Side-chain swaps in a minibinder for shikimate kinase

The target was a bacterial shikimate kinase.

Target sequence: MRDRNNNIILTGFMGSGKTTAGIRLSYRLRLPLLDTDKWIEKEEGRTISEIFALQGEETFRKMETSALRTLLELEGEQIISTGGGLPMREENRELLKKLGTVVFLRIKPETVYERLKGDNTRPLLKKADPMKEIRRLLELRNPVYQECADITVDVDGKDFEEIISEIIDRTGKNKETDHENTSH

Starting binder sequence: QSKEEVIEEIVKFLEDEDERERARRSLSEYDLDDLRFILEQFKEMKKRMKGKSLQAYLAAWLDVILR

Backbone model:
């Protein structure tokens, strides 16, 4: 029985590129991809916004924990992209560490703002001073992302090819190519 | 096995016809090797998950990769 599964888990603040990096990693490594927010939406038949409005944030956070427990029981390796708030619950951090290698995509406030400023669906950007709120949330959350992470990758100023290459190198996935010598 | 045949095997995992049709259109842009990878992973996941959870997992995966 393994003490820890072999998933690659992407964490980070909104705008850090978790889902896009996950897609590219999935293709490059030939691994399935799961986005926890999208999975919860499909199970509930509701968007995250609708879940918050109809059932409340605490209910959504419990759905996140339940999703992680289900993933923990799956065999095999996959790429898991997590919602930005998911690692903030201590129980979830313990589950993530059991799920595999946790990669924190670290992003600066200025980069978050630039990436998200055209997205009218984000409550964060509807604040009177969105940059101030981004800085506040990042200061609150980054220590938690950092403590949870096995690997931290800075995303500012990098294209996705650079980001995924760094993830692959530091997770050691290129070093496992000897196990892929079967063909035919 | 043609690309079209692999696409049909993939979409049969989805119960919702609107999701099937959307998936068919987007999957047609993938090459055969990628489609076989997706199908292989769907078959493997079906061995591990059942029912509604399987449907949600597969639909979520497709929604992410087909965006």
């Amino acid at each position: 029985m393994r003490d820890r599964n072999n998933n690659i888990i992407l964490t980070g603040f909104m705008g850090s590129g978790k889902t896009t990096a996950g897609i590219r990693l999935s293709y490059r490594l030939r691994l399935p991809l799961l986005d926890t927010d999208k999975w919860i939406e499909k199970e509930e038949g509701r968007t995250i916004s609708e879940i918050f409005a109809l059932q409340g944030e605490e209910t959504f956070r419990k759905m996140e924990t339940s999703a992680l427990r289900t993933l923990l029981e799956l065999e095999g390796e996959q790429i898991i992209s997590t919602g930005g708030g998911l690692p903030m619950r201590e129980e979830n951090r313990e589950l993530l560490k059991k799920l595999g290698t946790v990669v924190f995509l670290r992003i600066k406030p200025e980069t978050v703002y630039e990436r998200l400023k055209g997205d009218n669906t984000r409550p964060l950007l509807k604040k009177a001073d969105p940059m101030k709120e981004i800085r506040r949330l990042l200061e609150l959350r980054n220590p938690v992302y950092q403590e949870c992470a096995d690997i931290t990758v800075d995303v500012d100023g990098k294209d996705f090819e650079e980001i995924i290459s760094e993830i692959i190198d530091r997770t050691g996935k290129n070093k496992e190519t000897d196990h892929e010598n079967t063909s035919h | 096995q043609s690309k079209e045949e692999v696409i049909e095997e993939i979409v049969k995992f989805l119960e919702d016809e609107d999701e099937r049709e959307r998936a068919r259109r987007s999957l047609s842009e993938y090459d055969l090797d990628d489609l076989r990878f997706i199908l292989e992973q769907f078959k493997e996941m079906k061995k591990r998950m059942k029912g509604k959870s399987l449907q949600a997992y597969l639909a979520a995966w497709l929604d992410v990769i087909l965006r």

All structures here were computed, and every statement about binding comes from a prediction, not a measurement.

1. The swap E19D, in the binder's second helix, ranked about level with the parent (the best design so far) and was not kept. Glutamate had formed a salt bridge with target K42, whereas the shorter aspartate made no steady contact. That bridge apparently contributed little.

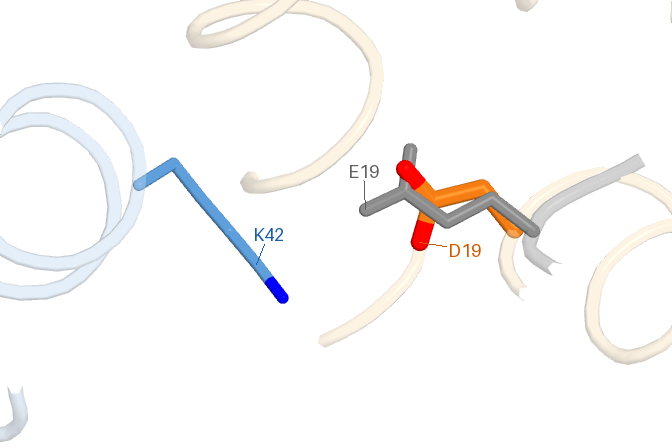
E19D beside target K42, with the old side chain gray, the new one orange and the target blue. Here and below, any dashes link polar atoms that lie close in one sampled model; the text follows the consensus of the predictions, so the two can differ.

2. F37Y, in the binder's third helix, left computed binding essentially unchanged, and the parent stayed. Phenylalanine had rested against target loop residues R30 and L31. Tyrosine preserved that packing and added hydrogen bonds to target S26 and the backbone of S26 and L31, perhaps only repaying the cost of taking its hydroxyl out of water.

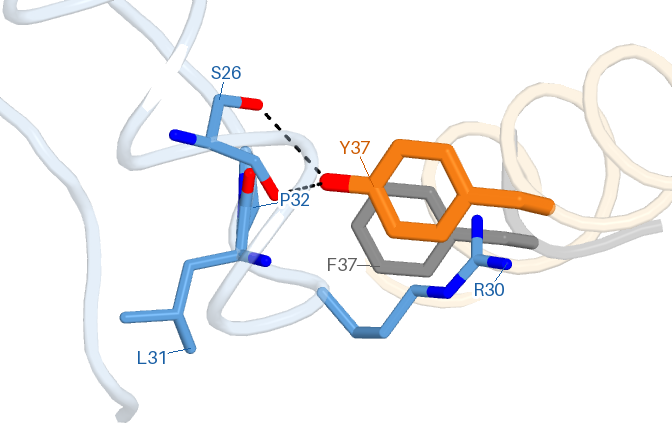
F37Y with target S26, R30, L31 and P32.

3. With M49P, in the loop between the binder's third and fourth helices, the variant ranked lower and was dropped. Methionine had lain against target W39 and L74; with proline, the binder could not be placed reliably. Proline probably lacked the reach to cover this hydrophobic patch and may have strained the loop.

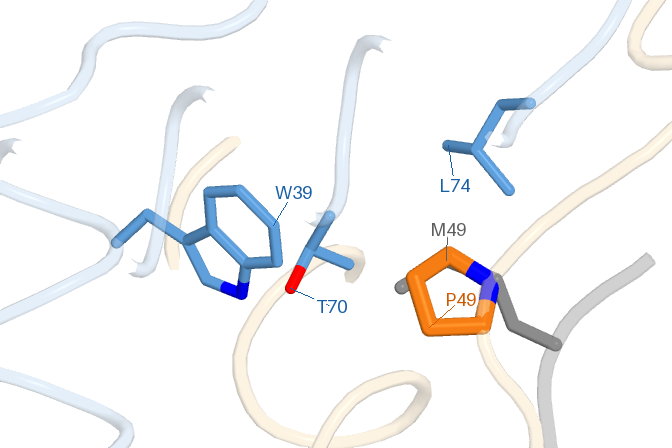
M49P with target W39, T70 and L74.

4. F37L was computed to be neutral and was not adopted. Leucine retained the packing on target R30 but lost L31, while binder Y57 gained packing on target Q78. An aromatic ring seemed dispensable at this position.

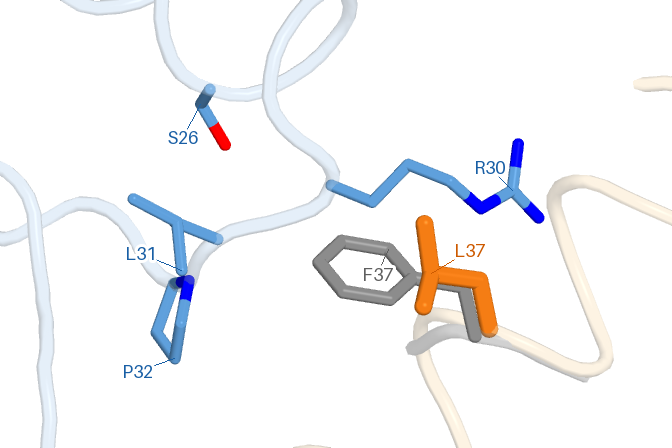
F37L with target S26, R30, L31 and P32.

5. The variant carrying Y57N, in the binder's fourth helix, was predicted to bind more weakly and was discarded. Tyrosine had covered target L34 and W39 and hydrogen-bonded to Q78. Asparagine yielded no dependable model of the complex, plausibly because a small polar amide could not replace the ring's broad nonpolar surface.

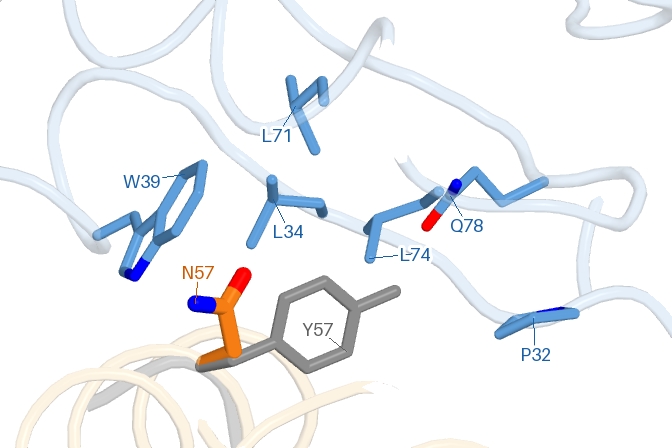
Y57N laid onto the earlier design's pose, with target P32, L34, W39, L74 and Q78.

6. S53R, early in the binder's fourth helix, strengthened the modelled interaction, and this variant became the parent. Serine had hydrogen-bonded to target E43. Arginine formed a salt bridge with E43, hydrogen-bonded to target S66 and T70, packed against T70 and made a backbone hydrogen bond to W39. Neighboring binder K52 also gained packing and a hydrogen bond with E43. A long, positive side chain appeared well suited to this acidic, hydroxyl-bearing surface.

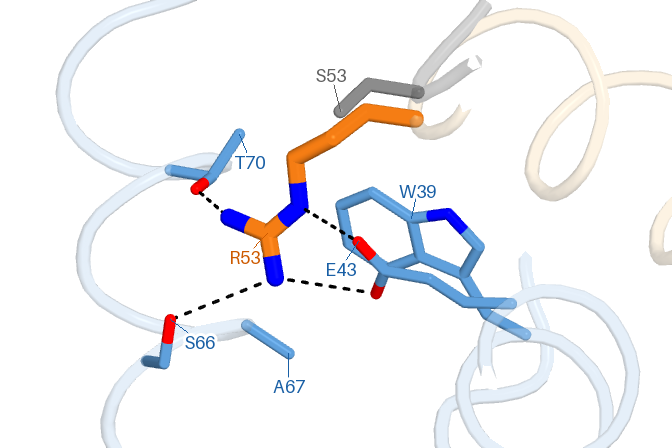
S53R with target W39, E43, S66, A67 and T70.

7. E44N, in the binder's third helix, made no appreciable difference to the ranking and was not retained. Neither residue touched the target consistently, which probably explained why the lost charge mattered so little.

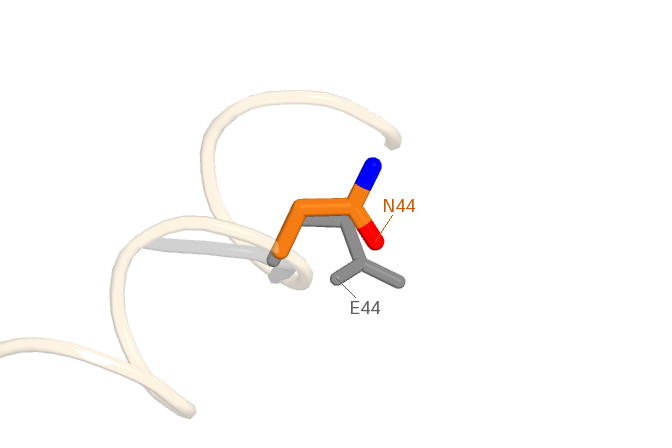
E44N, with no target residue close enough to be drawn.

8. Computed binding fell sharply with R48V, at the end of the binder's third helix, so arginine stayed. In this parent it only grazed target L74, E75 and G76, yet the valine variant had no trustworthy placement. Such slight contacts did not explain so large a loss. Valine, short and branched near the backbone, may have disturbed the end of the helix.

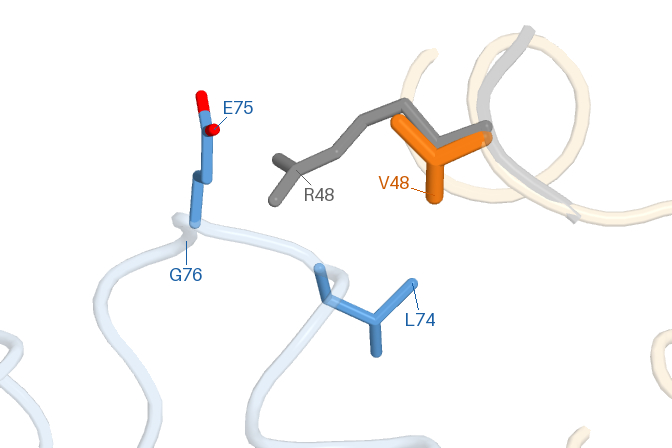
R48V laid onto the earlier design's pose, with target L74, E75 and G76.

9. M49E, in the binder's loop, was computed to be strongly unfavorable and was rejected. The methionine packing on target W39 and L74 gave way to an uncertain binding arrangement. Glutamate would have pressed a charge against a nonpolar patch, which is usually costly. As with proline, the loss of a long hydrophobic side chain was a likely cause.

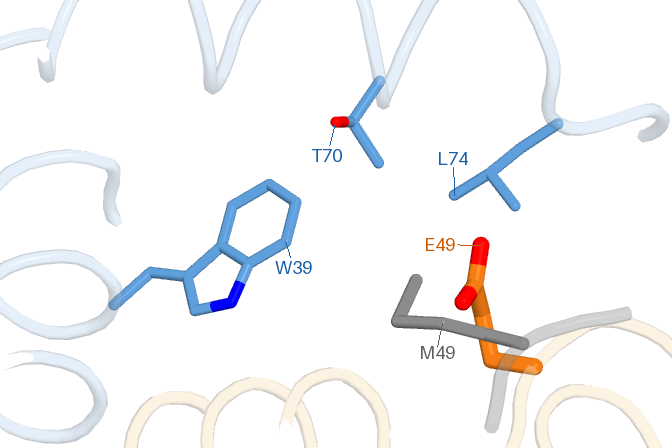
M49E with target W39, T70 and L74.

10. The A60W variant, altered in the binder's fourth helix, ranked far lower and was set aside. Alanine had sat against target K38 and W39, and with tryptophan no convincing complex emerged. Where a methyl group already meets the target, a bulky indole would probably force the helices apart.

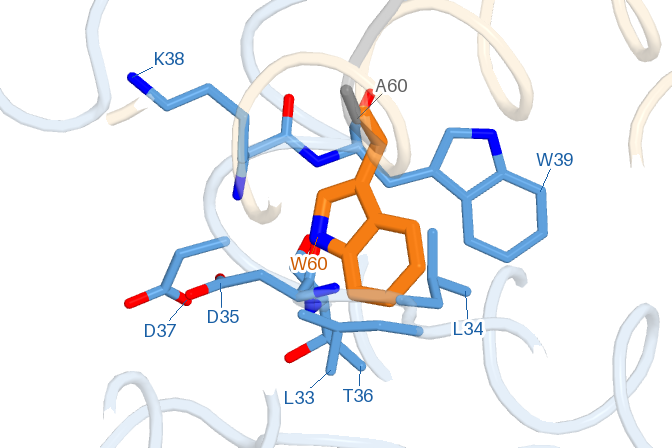
A60W laid onto the earlier design's pose, with target residues L33 through W39.

11. After R22K, in the binder's second helix, predicted binding held steady, and the parent was unchanged. Lysine, like arginine, placed a positive charge near target K42, so any repulsion presumably persisted. Binder D34 lost its packing on target Y27 without evident cost.

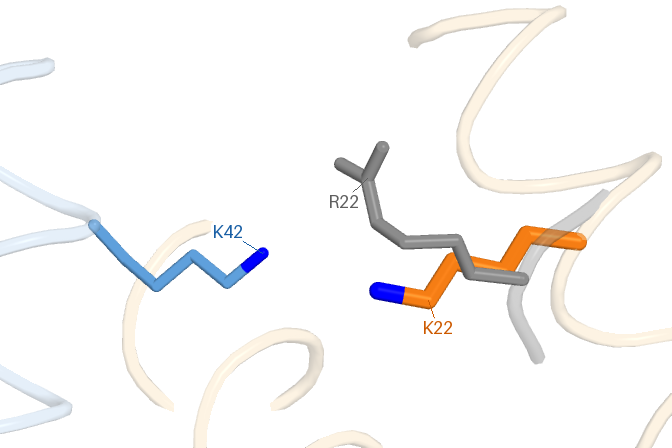
R22K beside target K42.

12. The modelled interaction grew weaker with F37V, and the swap was not carried forward. Whereas the binder's phenylalanine had packed on target R30 and L31, valine merely brushed R30. Binder D34 and D63 also lost packing on target Y27 and K38, respectively. Since tyrosine and leucine had been tolerated, the position seemed to need enough length to lie against R30.

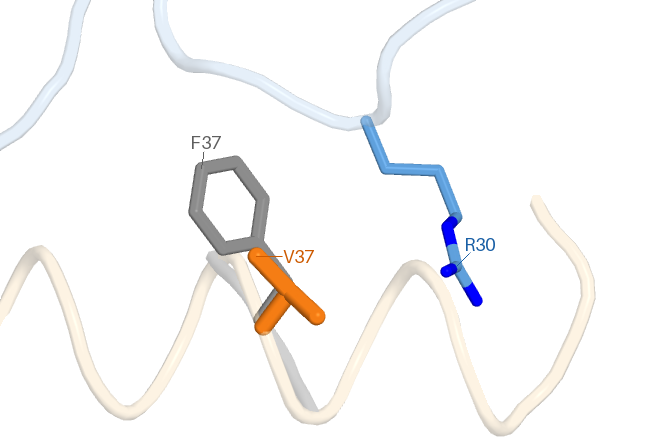
F37V with target R30, the old binder laid onto the new pose.

13. The R48Q variant was predicted to bind much more tightly and became the parent, carrying S53R with it. The binder's arginine had only skimmed the target loop, but glutamine packed against L74 and E75 and hydrogen-bonded to the E75 backbone. Binder D34 lost its packing on target Y27. Given the result with valine, an unbranched polar side chain seemed preferred, with glutamine's length fitting the loop better than arginine's.

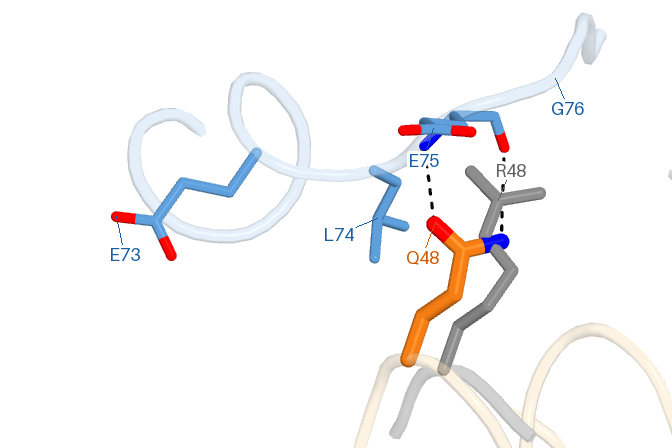
R48Q with target E73, L74, E75 and G76.

14. V64L, late in the binder's fourth helix, ranked alongside the parent and was not kept. Valine had contacted target I23, L33 and K38, while leucine contacted L33 and D35. Binder D63 also lost its packing on target K38 and K42. The site apparently accommodated either aliphatic shape.

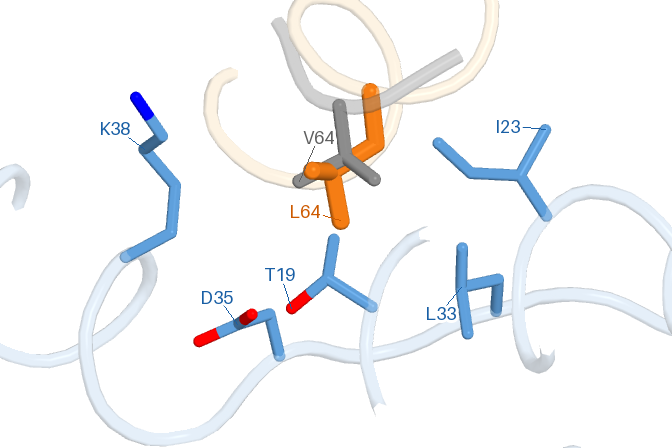
V64L with target T19, I23, L33, D35 and K38.

15. A56F, in the binder's fourth helix, sent computed binding steeply down and was discarded. Alanine had nestled against target K42 and E43, and the phenylalanine variant could not be positioned with confidence. As at position 60, on the same helical face, there was probably no room for a ring.

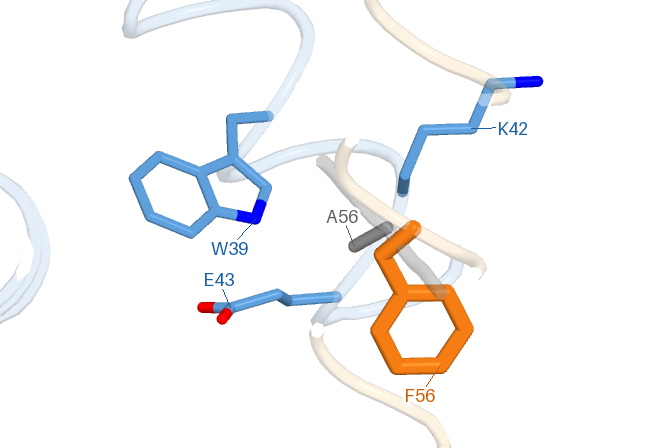
A56F with target W39, K42 and E43.

16. For V11A, in the binder's first helix, the ranking stayed about the same, and valine was retained. Neither side chain had a lasting contact with the target, so the swap revealed little about recognition.

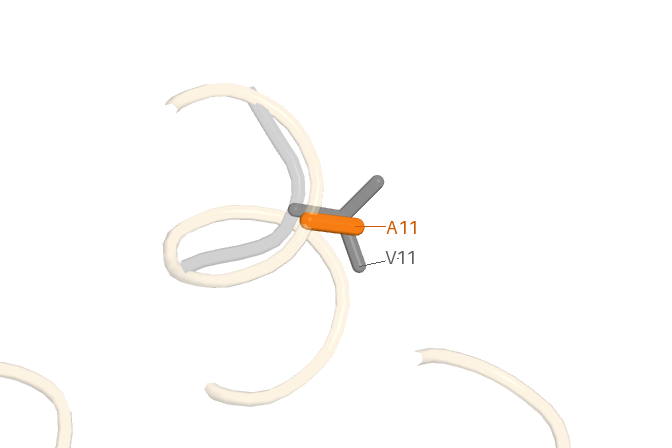
V11A, with no target residue near enough to be shown.

17. M49L, in the binder's loop, was computed to have little effect and was not adopted. Leucine kept methionine's contact with target L74 but lost W39. Set beside proline and glutamate, this suggested that a sizeable hydrophobic side chain on L74 mattered more than reaching W39.

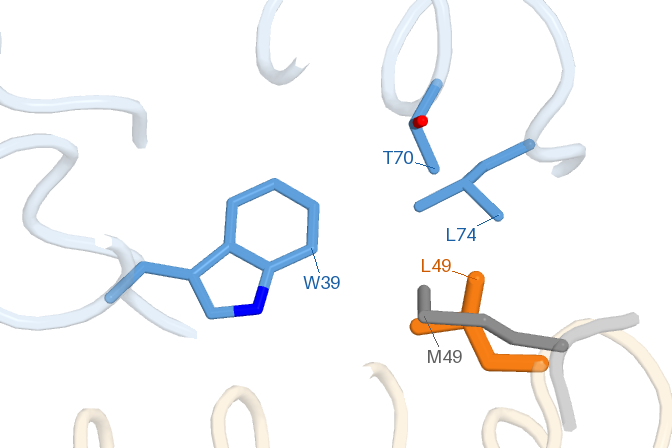
M49L with target W39, T70 and L74.

18. Predicted binding was about the same with D63E, in the binder's fourth helix, and the parent stood. Aspartate had packed against target K38 and K42 and formed a salt bridge with K42. The longer glutamate kept these contacts and also bridged to K38. Pairing with flexible lysines often yields little, because water competes for the charges.

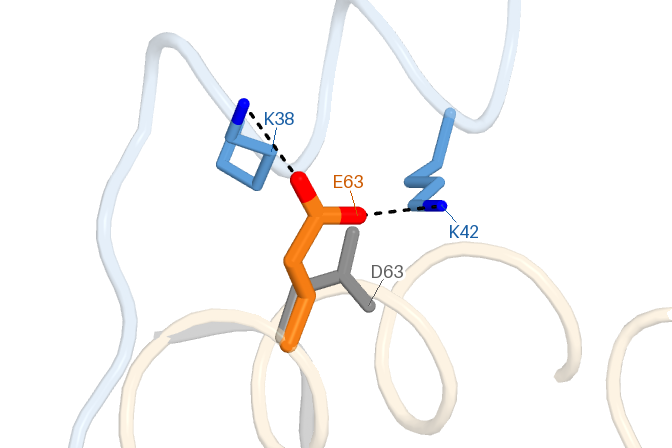
D63E with target K38 and K42.

The best design overall was the variant from paragraph 13, which combined S53R and R48Q and ranked far higher than the starting binder.

Final binder sequence: QSKEEVIEEIVKFLEDEDERERARRSLSEYDLDDLRFILEQFKEMKKQMKGKRLQAYLAAWLDVILR

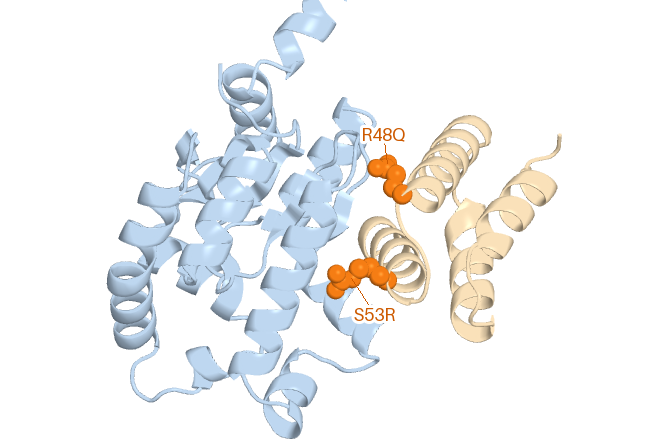
The final complex, with the target pale blue, the binder pale orange and the side chains that differ from the start as orange spheres.

For this target, the predictions favored a hydrophobic center flanked by well-fitted polar side chains. At binder position 48 they favored glutamine, meeting the target loop at L74 and E75, and at 53 arginine, reaching target E43, S66 and T70. Between these sites, they favored methionine or leucine at 49 against target L74, and tyrosine at 57 over target L34 and W39. Position 37 accepted phenylalanine, tyrosine or leucine against target R30, and position 64 accepted valine or leucine against target L33. Alanine suited 56 and 60, where the binder lay close to the target helix bearing K38, W39, K42 and E43.

The predictions disfavored bulky rings at 56 and 60, valine at 37 and 48, proline or glutamate at 49, and asparagine at 57. Extra polar contacts did not always help: those added at 37 and 63 brought no computed gain, and losing the salt bridge at 19 carried no clear cost.